Researcher: The target is a signal transduction protein with CBS domains, from Halobacteriales.

Target sequence: MSSAITVREIMTREFLGVSESDDLLETVELLLDEAADCAVVLRGRDPVGALDERDALSLLVGETDPAAATVTDAMDDGIVRVASNASLTAAAEAMAREEVDWLLVVEDEPVGVVSAYDIATASTIAPVAEEGTVSTATDPSPTYDTQGICEHCGTLTHDLVTVNGQSICANCREN

Starting nanobody, numbered sequentially rather than by an antibody scheme: QVQLVESGGGLVQPGRSLRLSCAASGYILRLQPVAWYRQAPGKQRELVASITVLGRTNYADSVKGRFTISRDNGKNTVYLQMNSLKPEDTAVYYCNVILLDYWGQGTQVTVSS

Modelled complex:
């Protein structure tokens, strides 16, 4: 049995699905009322786009009248997909590569969505992981180190191995 | 766990009415568009009606004016009111959460004189 957490285990199954021809302002109101990060946009049965609050804000500064707009007018075309058995690392890399904050999770069909927030939350609720351990991105040294922080003991070291999605130093691995 | 349970089917005479219900547990139906499909013996499953999150409806031509899809978000339930039933409406009726491809087990509707 794999000890790695997959996207299926952290994804959100209850997410908003809307039609591309739905009224924009009513859809934005629904996003707010459901506290939803995004809506998946459908044409018939097909997911064809995504709508989030940034998309709505972008429309406001453009030339389209929001009161007359549909979801199509504001949405991002296309949806980035990830397999449900993908690792959290693979999902995070896909988000970074495609410059998106969430992914549509698929098996043969869509089964949920996963966000950068979902990945971060899974890291903080891992039963044995030390929370708050991340690589320091802004070390002021003359050479930029690839050192990381052991998520178990907090030691700054180059000798880290990923165990169950956690970076652990050699000392913590020994006992 | 997501479960969709259809009910309200049965044997009726032509011209009569039935009301089908699709109750969900483990999923909030108000977040997704929902459809009713039907499958007659020896035929492919076909769309009957759909309803969006904002309440817009769509119907197959064969049922327009006779069938009405609706939802009650407080009961987490979607309905299909079927009036003026014809023998051609005989099928197993399924509800479906369109994007997520969740299906119920189906309920039999038989229209026979």

Modeller: All structures and effects on binding here are computed, not measured.

Researcher: Should R56A, in the nanobody's CDR2, be avoided?

Modeller: Not necessarily; it is predicted to be about neutral. R56 hydrogen-bonds to target S21 and forms a salt bridge with target D22, while alanine makes no lasting contact. Those polar links apparently add little, perhaps because water competes for them. The starting design remains the incumbent, our best so far.

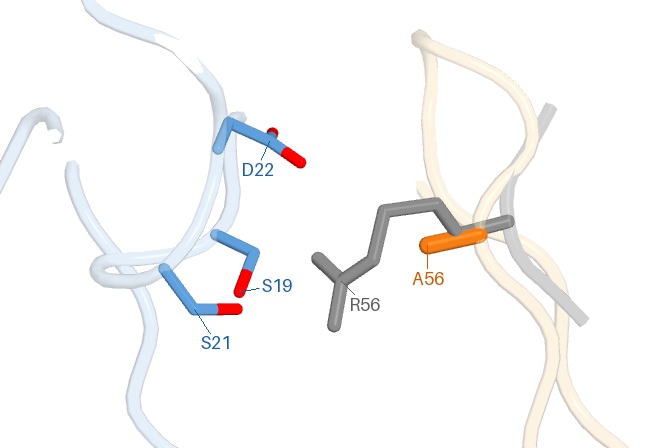
R56A beside target S19, S21 and D22, with the old side chain gray, the new one orange and target residues blue. Dashes in these pictures mark polar contacts in a single prediction; only those that persist from model to model count as bonds in the text.

Researcher: How would you characterise the impact of P33I, in CDR1, on the bound state?

Modeller: The modelled bound state is greatly stabilised. Proline rests against target G17 and L42; isoleucine keeps L42 and reaches V18 and S19 on the target's strand. The larger hydrophobic side chain probably covers that surface better. Binder R56 loses its hydrogen bond to target S21, but this mutant becomes the incumbent.

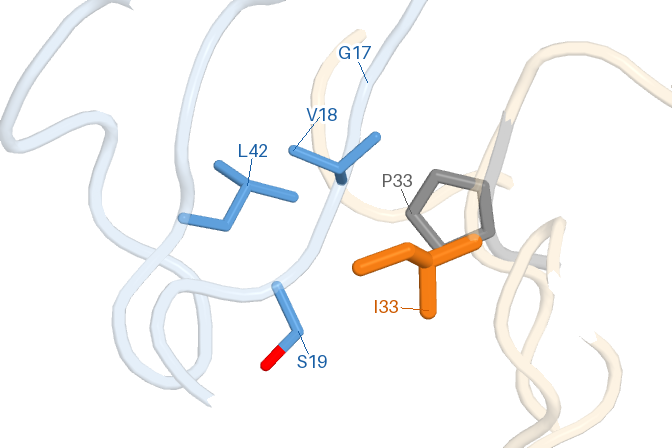
P33I with target G17, V18, S19 and L42.

Researcher: Is binding preserved, improved or reduced following Y27F with L31K, both in CDR1?

Modeller: Sharply reduced, according to the prediction. F27 loses the tyrosine's packing against target E14. K31 keeps most of the leucine's contacts and forms a salt bridge with target E34, while binder L100 loses touch with target V111. Putting a charge beside target F15 and L16 may be costly, but either mutation could be responsible. Neither is kept.

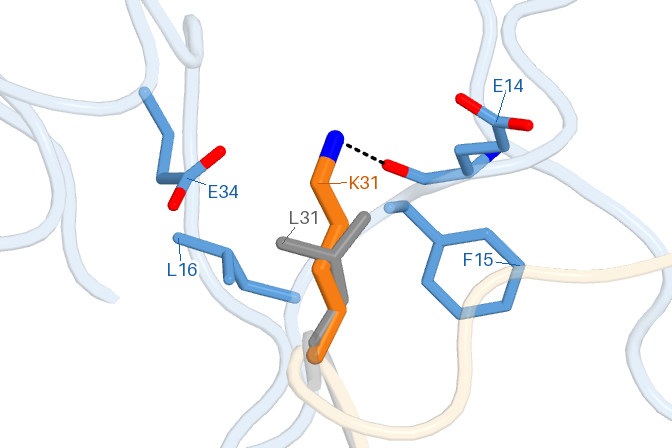
L31K with target E14, F15, L16 and E34.

Researcher: After V53P in CDR2 and I98V in CDR3, does binding go down?

Modeller: No, predicted binding goes up. Valine 53 touches target L16 and L30, whereas proline lies along L16, G17 and V18. V98 keeps the isoleucine's contact with target R45 and adds L42. Binder L54 also gains target T27 and L30. Proline may steady the loop, though the credit cannot be divided. Both mutations join the incumbent.

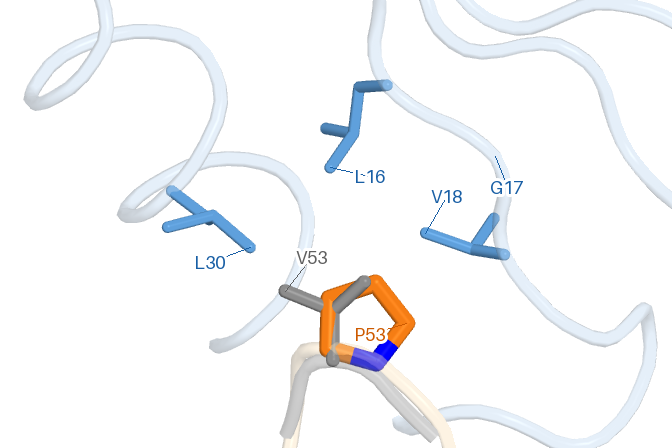
V53P with target L16, G17, V18 and L30.

Researcher: Should I33E be avoided?

Modeller: Yes, predicted binding drops steeply. Glutamate holds none of the isoleucine's contacts with target V18, S19 and L42, and binder T52 lets go of target D22. A carboxylate is probably too costly to strip of water on this largely nonpolar patch. I33 stays.

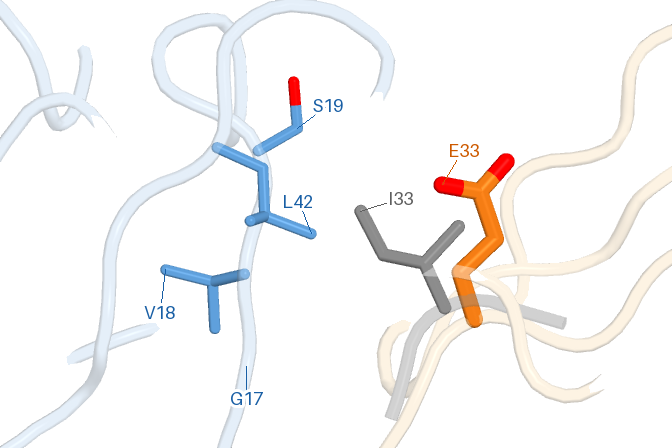
I33E with target G17, V18, S19 and L42.

Researcher: What do L31M and Q32H together do to the bound state?

Modeller: They strongly destabilise it in the model, and the contacts don't explain why. M31 retains the leucine's packing on target E14, F15, L16 and E34, and its backbone hydrogen bond with G17. H32 bonds to the backbone of target F15, as glutamine does, and also leans against that residue. The incumbent stands.

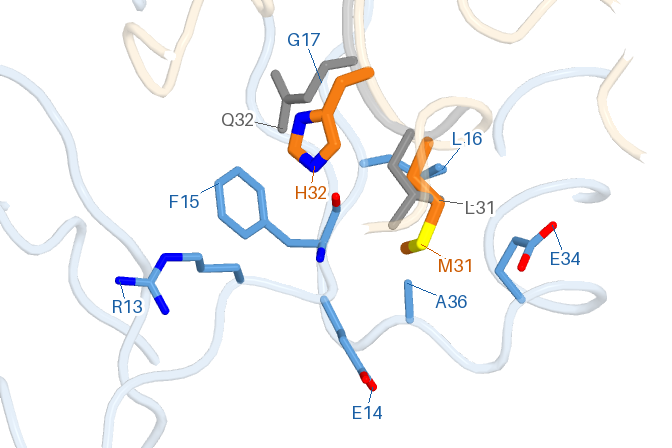
L31M and Q32H with target R13, E14, F15, L16, G17, E34 and A36.

Researcher: Following L31F, is binding preserved, improved or reduced?

Modeller: Preserved, as predicted here. Phenylalanine gives up the leucine's contact with target F15 but keeps E14, L16, E34 and the backbone bond with G17. The site seems to have room for an aromatic ring without rewarding it, so L31 stays.

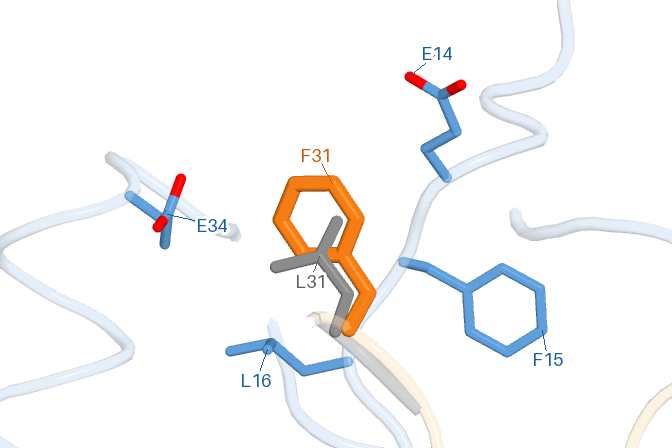
L31F with target E14, F15, L16 and E34.

Researcher: Does binding go down after L54N, in CDR2?

Modeller: Yes, it is expected to fall a long way. Leucine lies against target D22 and the helix residues E26, T27 and L30. With asparagine, the nanobody has no reliable predicted placement, so I can't describe new contacts. A polar amide may be a poor substitute for nonpolar packing there. The incumbent is unchanged.

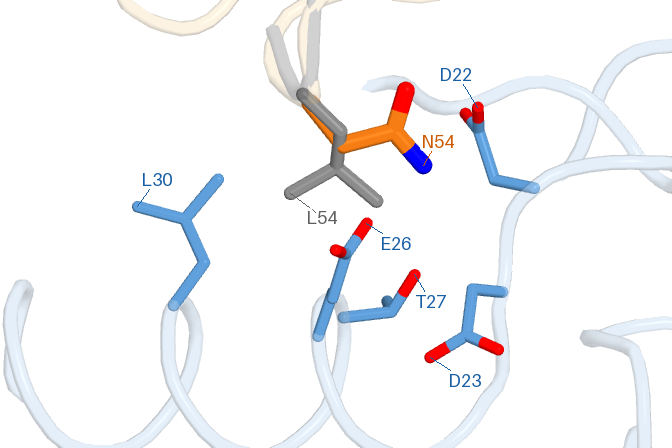
L54N, laid onto the earlier design's pose, with target D22, D23, E26, T27 and L30.

Researcher: Should Y27K combined with L54Y be avoided?

Modeller: Yes, computed binding drops. Y27 hydrogen-bonds to the backbone of target R13 and touches E14; lysine switches to a salt bridge and hydrogen bond with target E34. Y54 keeps target E26 and L30 but loses D22 and T27. Binder L31 and L100 both lose target F15, suggesting a wider shift that I can't assign to either mutation. Both are discarded.

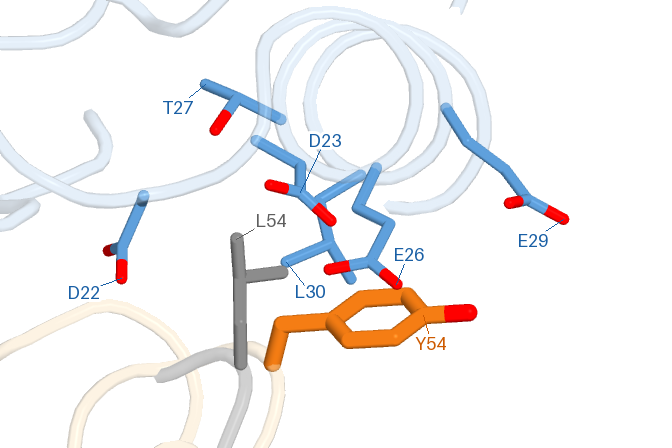
L54Y with target D22, D23, E26, T27, E29 and L30.

Researcher: How does V98K affect the bound state?

Modeller: The predicted complex is much less stable. Valine sits against target L42 and R45, while lysine only grazes those two and G44. It probably pays both for lost hydrophobic packing and for bringing a positive charge near the arginine. V98 stays.

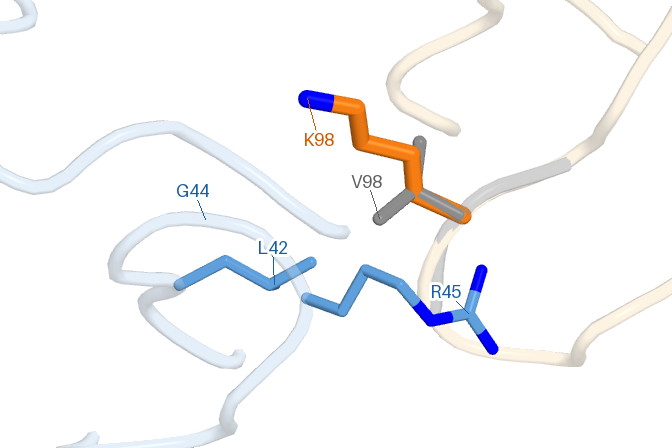
V98K with target L42, G44 and R45.

Researcher: Is binding preserved, improved or reduced when I33E comes with T52G in CDR2?

Modeller: Reduced, in the prediction. In place of the isoleucine's packing, E33 just brushes target G17, L42 and G44. Glycine loses the threonine's hydrogen bond and packing with target D22. The drop is smaller than for I33E alone, for reasons the contacts don't reveal. Neither mutation is carried forward.

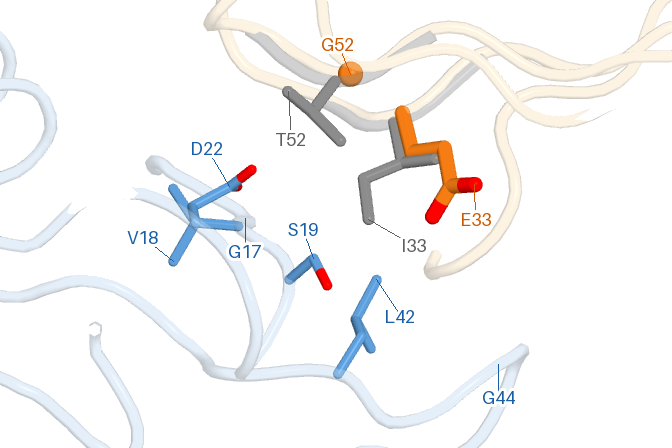
I33E and T52G with target G17, V18, S19, D22, L42 and G44.

Researcher: After L100P, in CDR3, does binding go down?

Modeller: Yes, modelled binding goes down. Proline touches target F15 and V111 just as leucine does, but other contacts slip: binder L99 loses target V40, L31 loses target F15, and P53 loses target V18. Proline's constrained backbone may reshape CDR3 and tilt the nanobody. L100 stays.

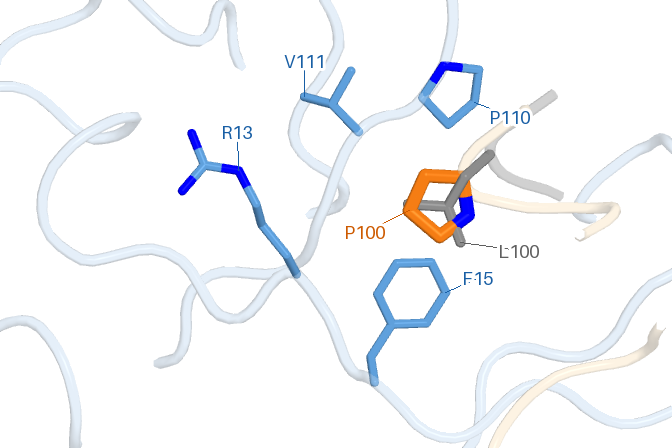
L100P with target R13, F15, P110 and V111.

Researcher: Should L54R be avoided?

Modeller: Yes, predicted binding falls sharply. The leucine's packing against target D22, E26, T27 and L30 gives way to a complex too uncertain to read. Arginine might look suited to the two acidic residues, but its length and charge apparently fit poorly here. It is not kept.

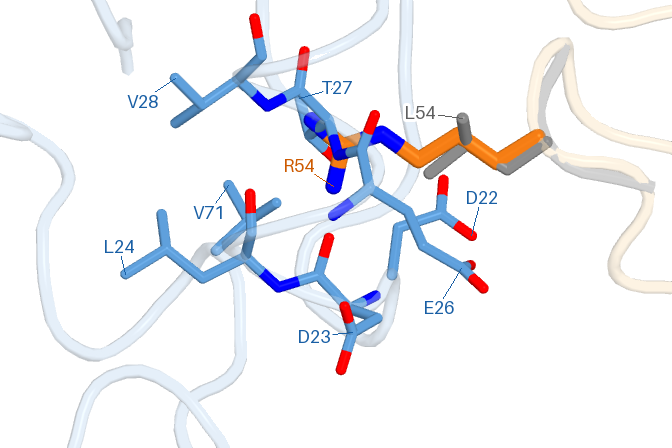
L54R, laid onto the earlier design's pose, with target D22, D23, L24, E26, T27, V28 and V71.

Researcher: How would you characterise the impact of L54V on the bound state?

Modeller: The computed bound state is stabilised. Valine keeps target D22 and E26 and gives up T27 and L30, so extra contact is not the explanation. A compact nonpolar side chain may simply sit more comfortably beside the helix. V54 enters the incumbent.

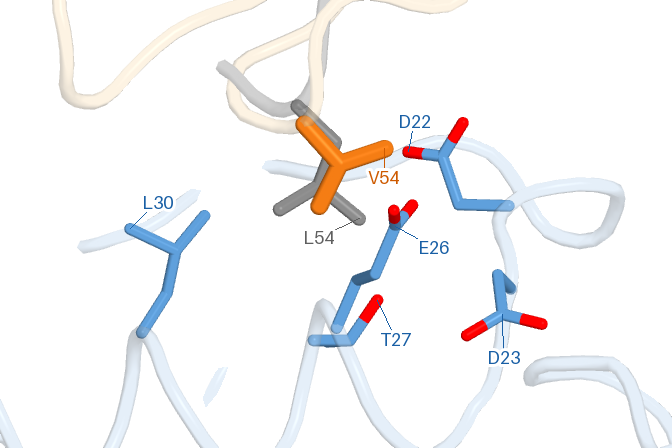
L54V with target D22, D23, E26, T27 and L30.

Researcher: Following T52N with V54M, is binding preserved, improved or reduced?

Modeller: It is predicted to be reduced. N52 keeps the threonine's hydrogen bond to target D22 but not its packing. M54 adds target V18, T27 and L30 to the valine's contacts, yet binder I33 loses target L42 and L31 loses target E14. Methionine may nudge the other loops aside, though N52 could also be responsible. The incumbent holds.

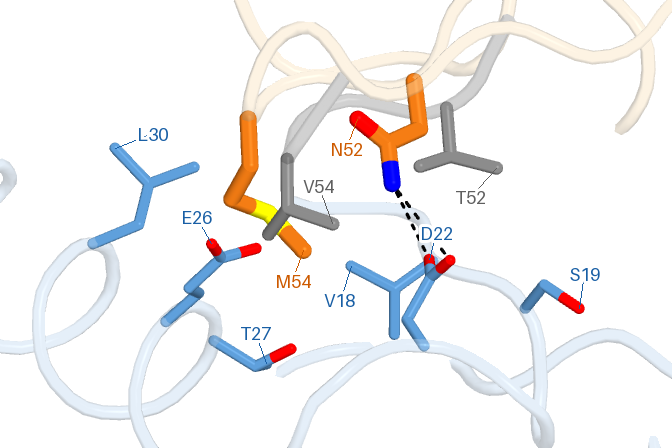
T52N and V54M with target V18, S19, D22, E26, T27 and L30.

Researcher: Does binding go down after Q32N, in CDR1?

Modeller: Yes, the model has it going down. Asparagine keeps the glutamine's hydrogen bond to the backbone of target F15 and adds one to G17. However, binder Y27, L31 and P53 lose their packing on target E14, F15 and L16 respectively. The shorter side chain may draw the loop out of position. Q32 stays.

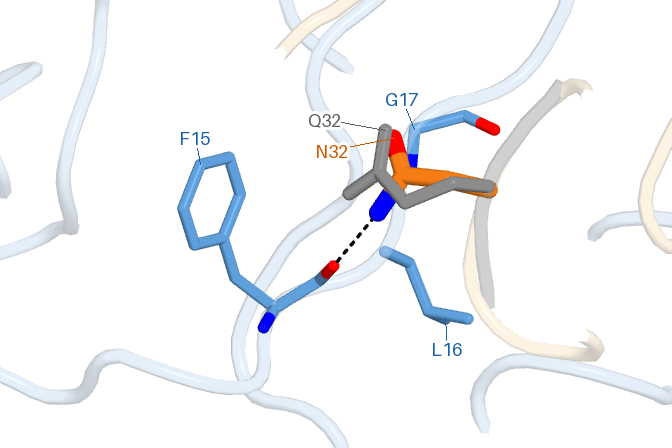
Q32N with target F15, L16 and G17.

Researcher: Which design is best overall?

Modeller: The one carrying P33I, V53P, L54V and I98V. It has a confidently modelled interface and is predicted to bind far better than the starting nanobody.

Its sequence is: QVQLVESGGGLVQPGRSLRLSCAASGYILRLQIVAWYRQAPGKQRELVASITPVGRTNYADSVKGRFTISRDNGKNTVYLQMNSLKPEDTAVYYCNVVLLDYWGQGTQVTVSS

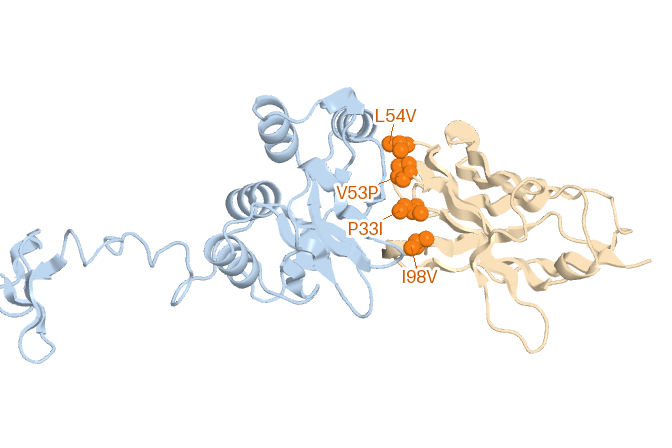
The final complex, with the target pale blue, the binder pale orange and side chains that differ from the start as orange spheres.

Researcher: What does this target want from a binder?

Modeller: The predictions favor hydrophobic cover across target F15 to S19 and L42. On the binder, that means isoleucine at 33, leucine or phenylalanine at 31, and P53 and V98, which are supported only as a pair. L99 and L100 extend the cover to target V40, P47, P110 and V111. Position 54 does best with compact valine, despite the acidic target residues beside it.

Polar links accompany this packing. Binder Q32 bonds to the backbone of target F15, T52 to target D22, and Y37, N96 and D101 to target R45, although those last three are untested. Binder R56 appears dispensable.

The predictions argue against glutamate at 33, lysine at 98, asparagine or arginine at 54, proline at 100 and asparagine at 32. They also discourage chasing a new hydrogen bond or salt bridge at the expense of the surrounding packing.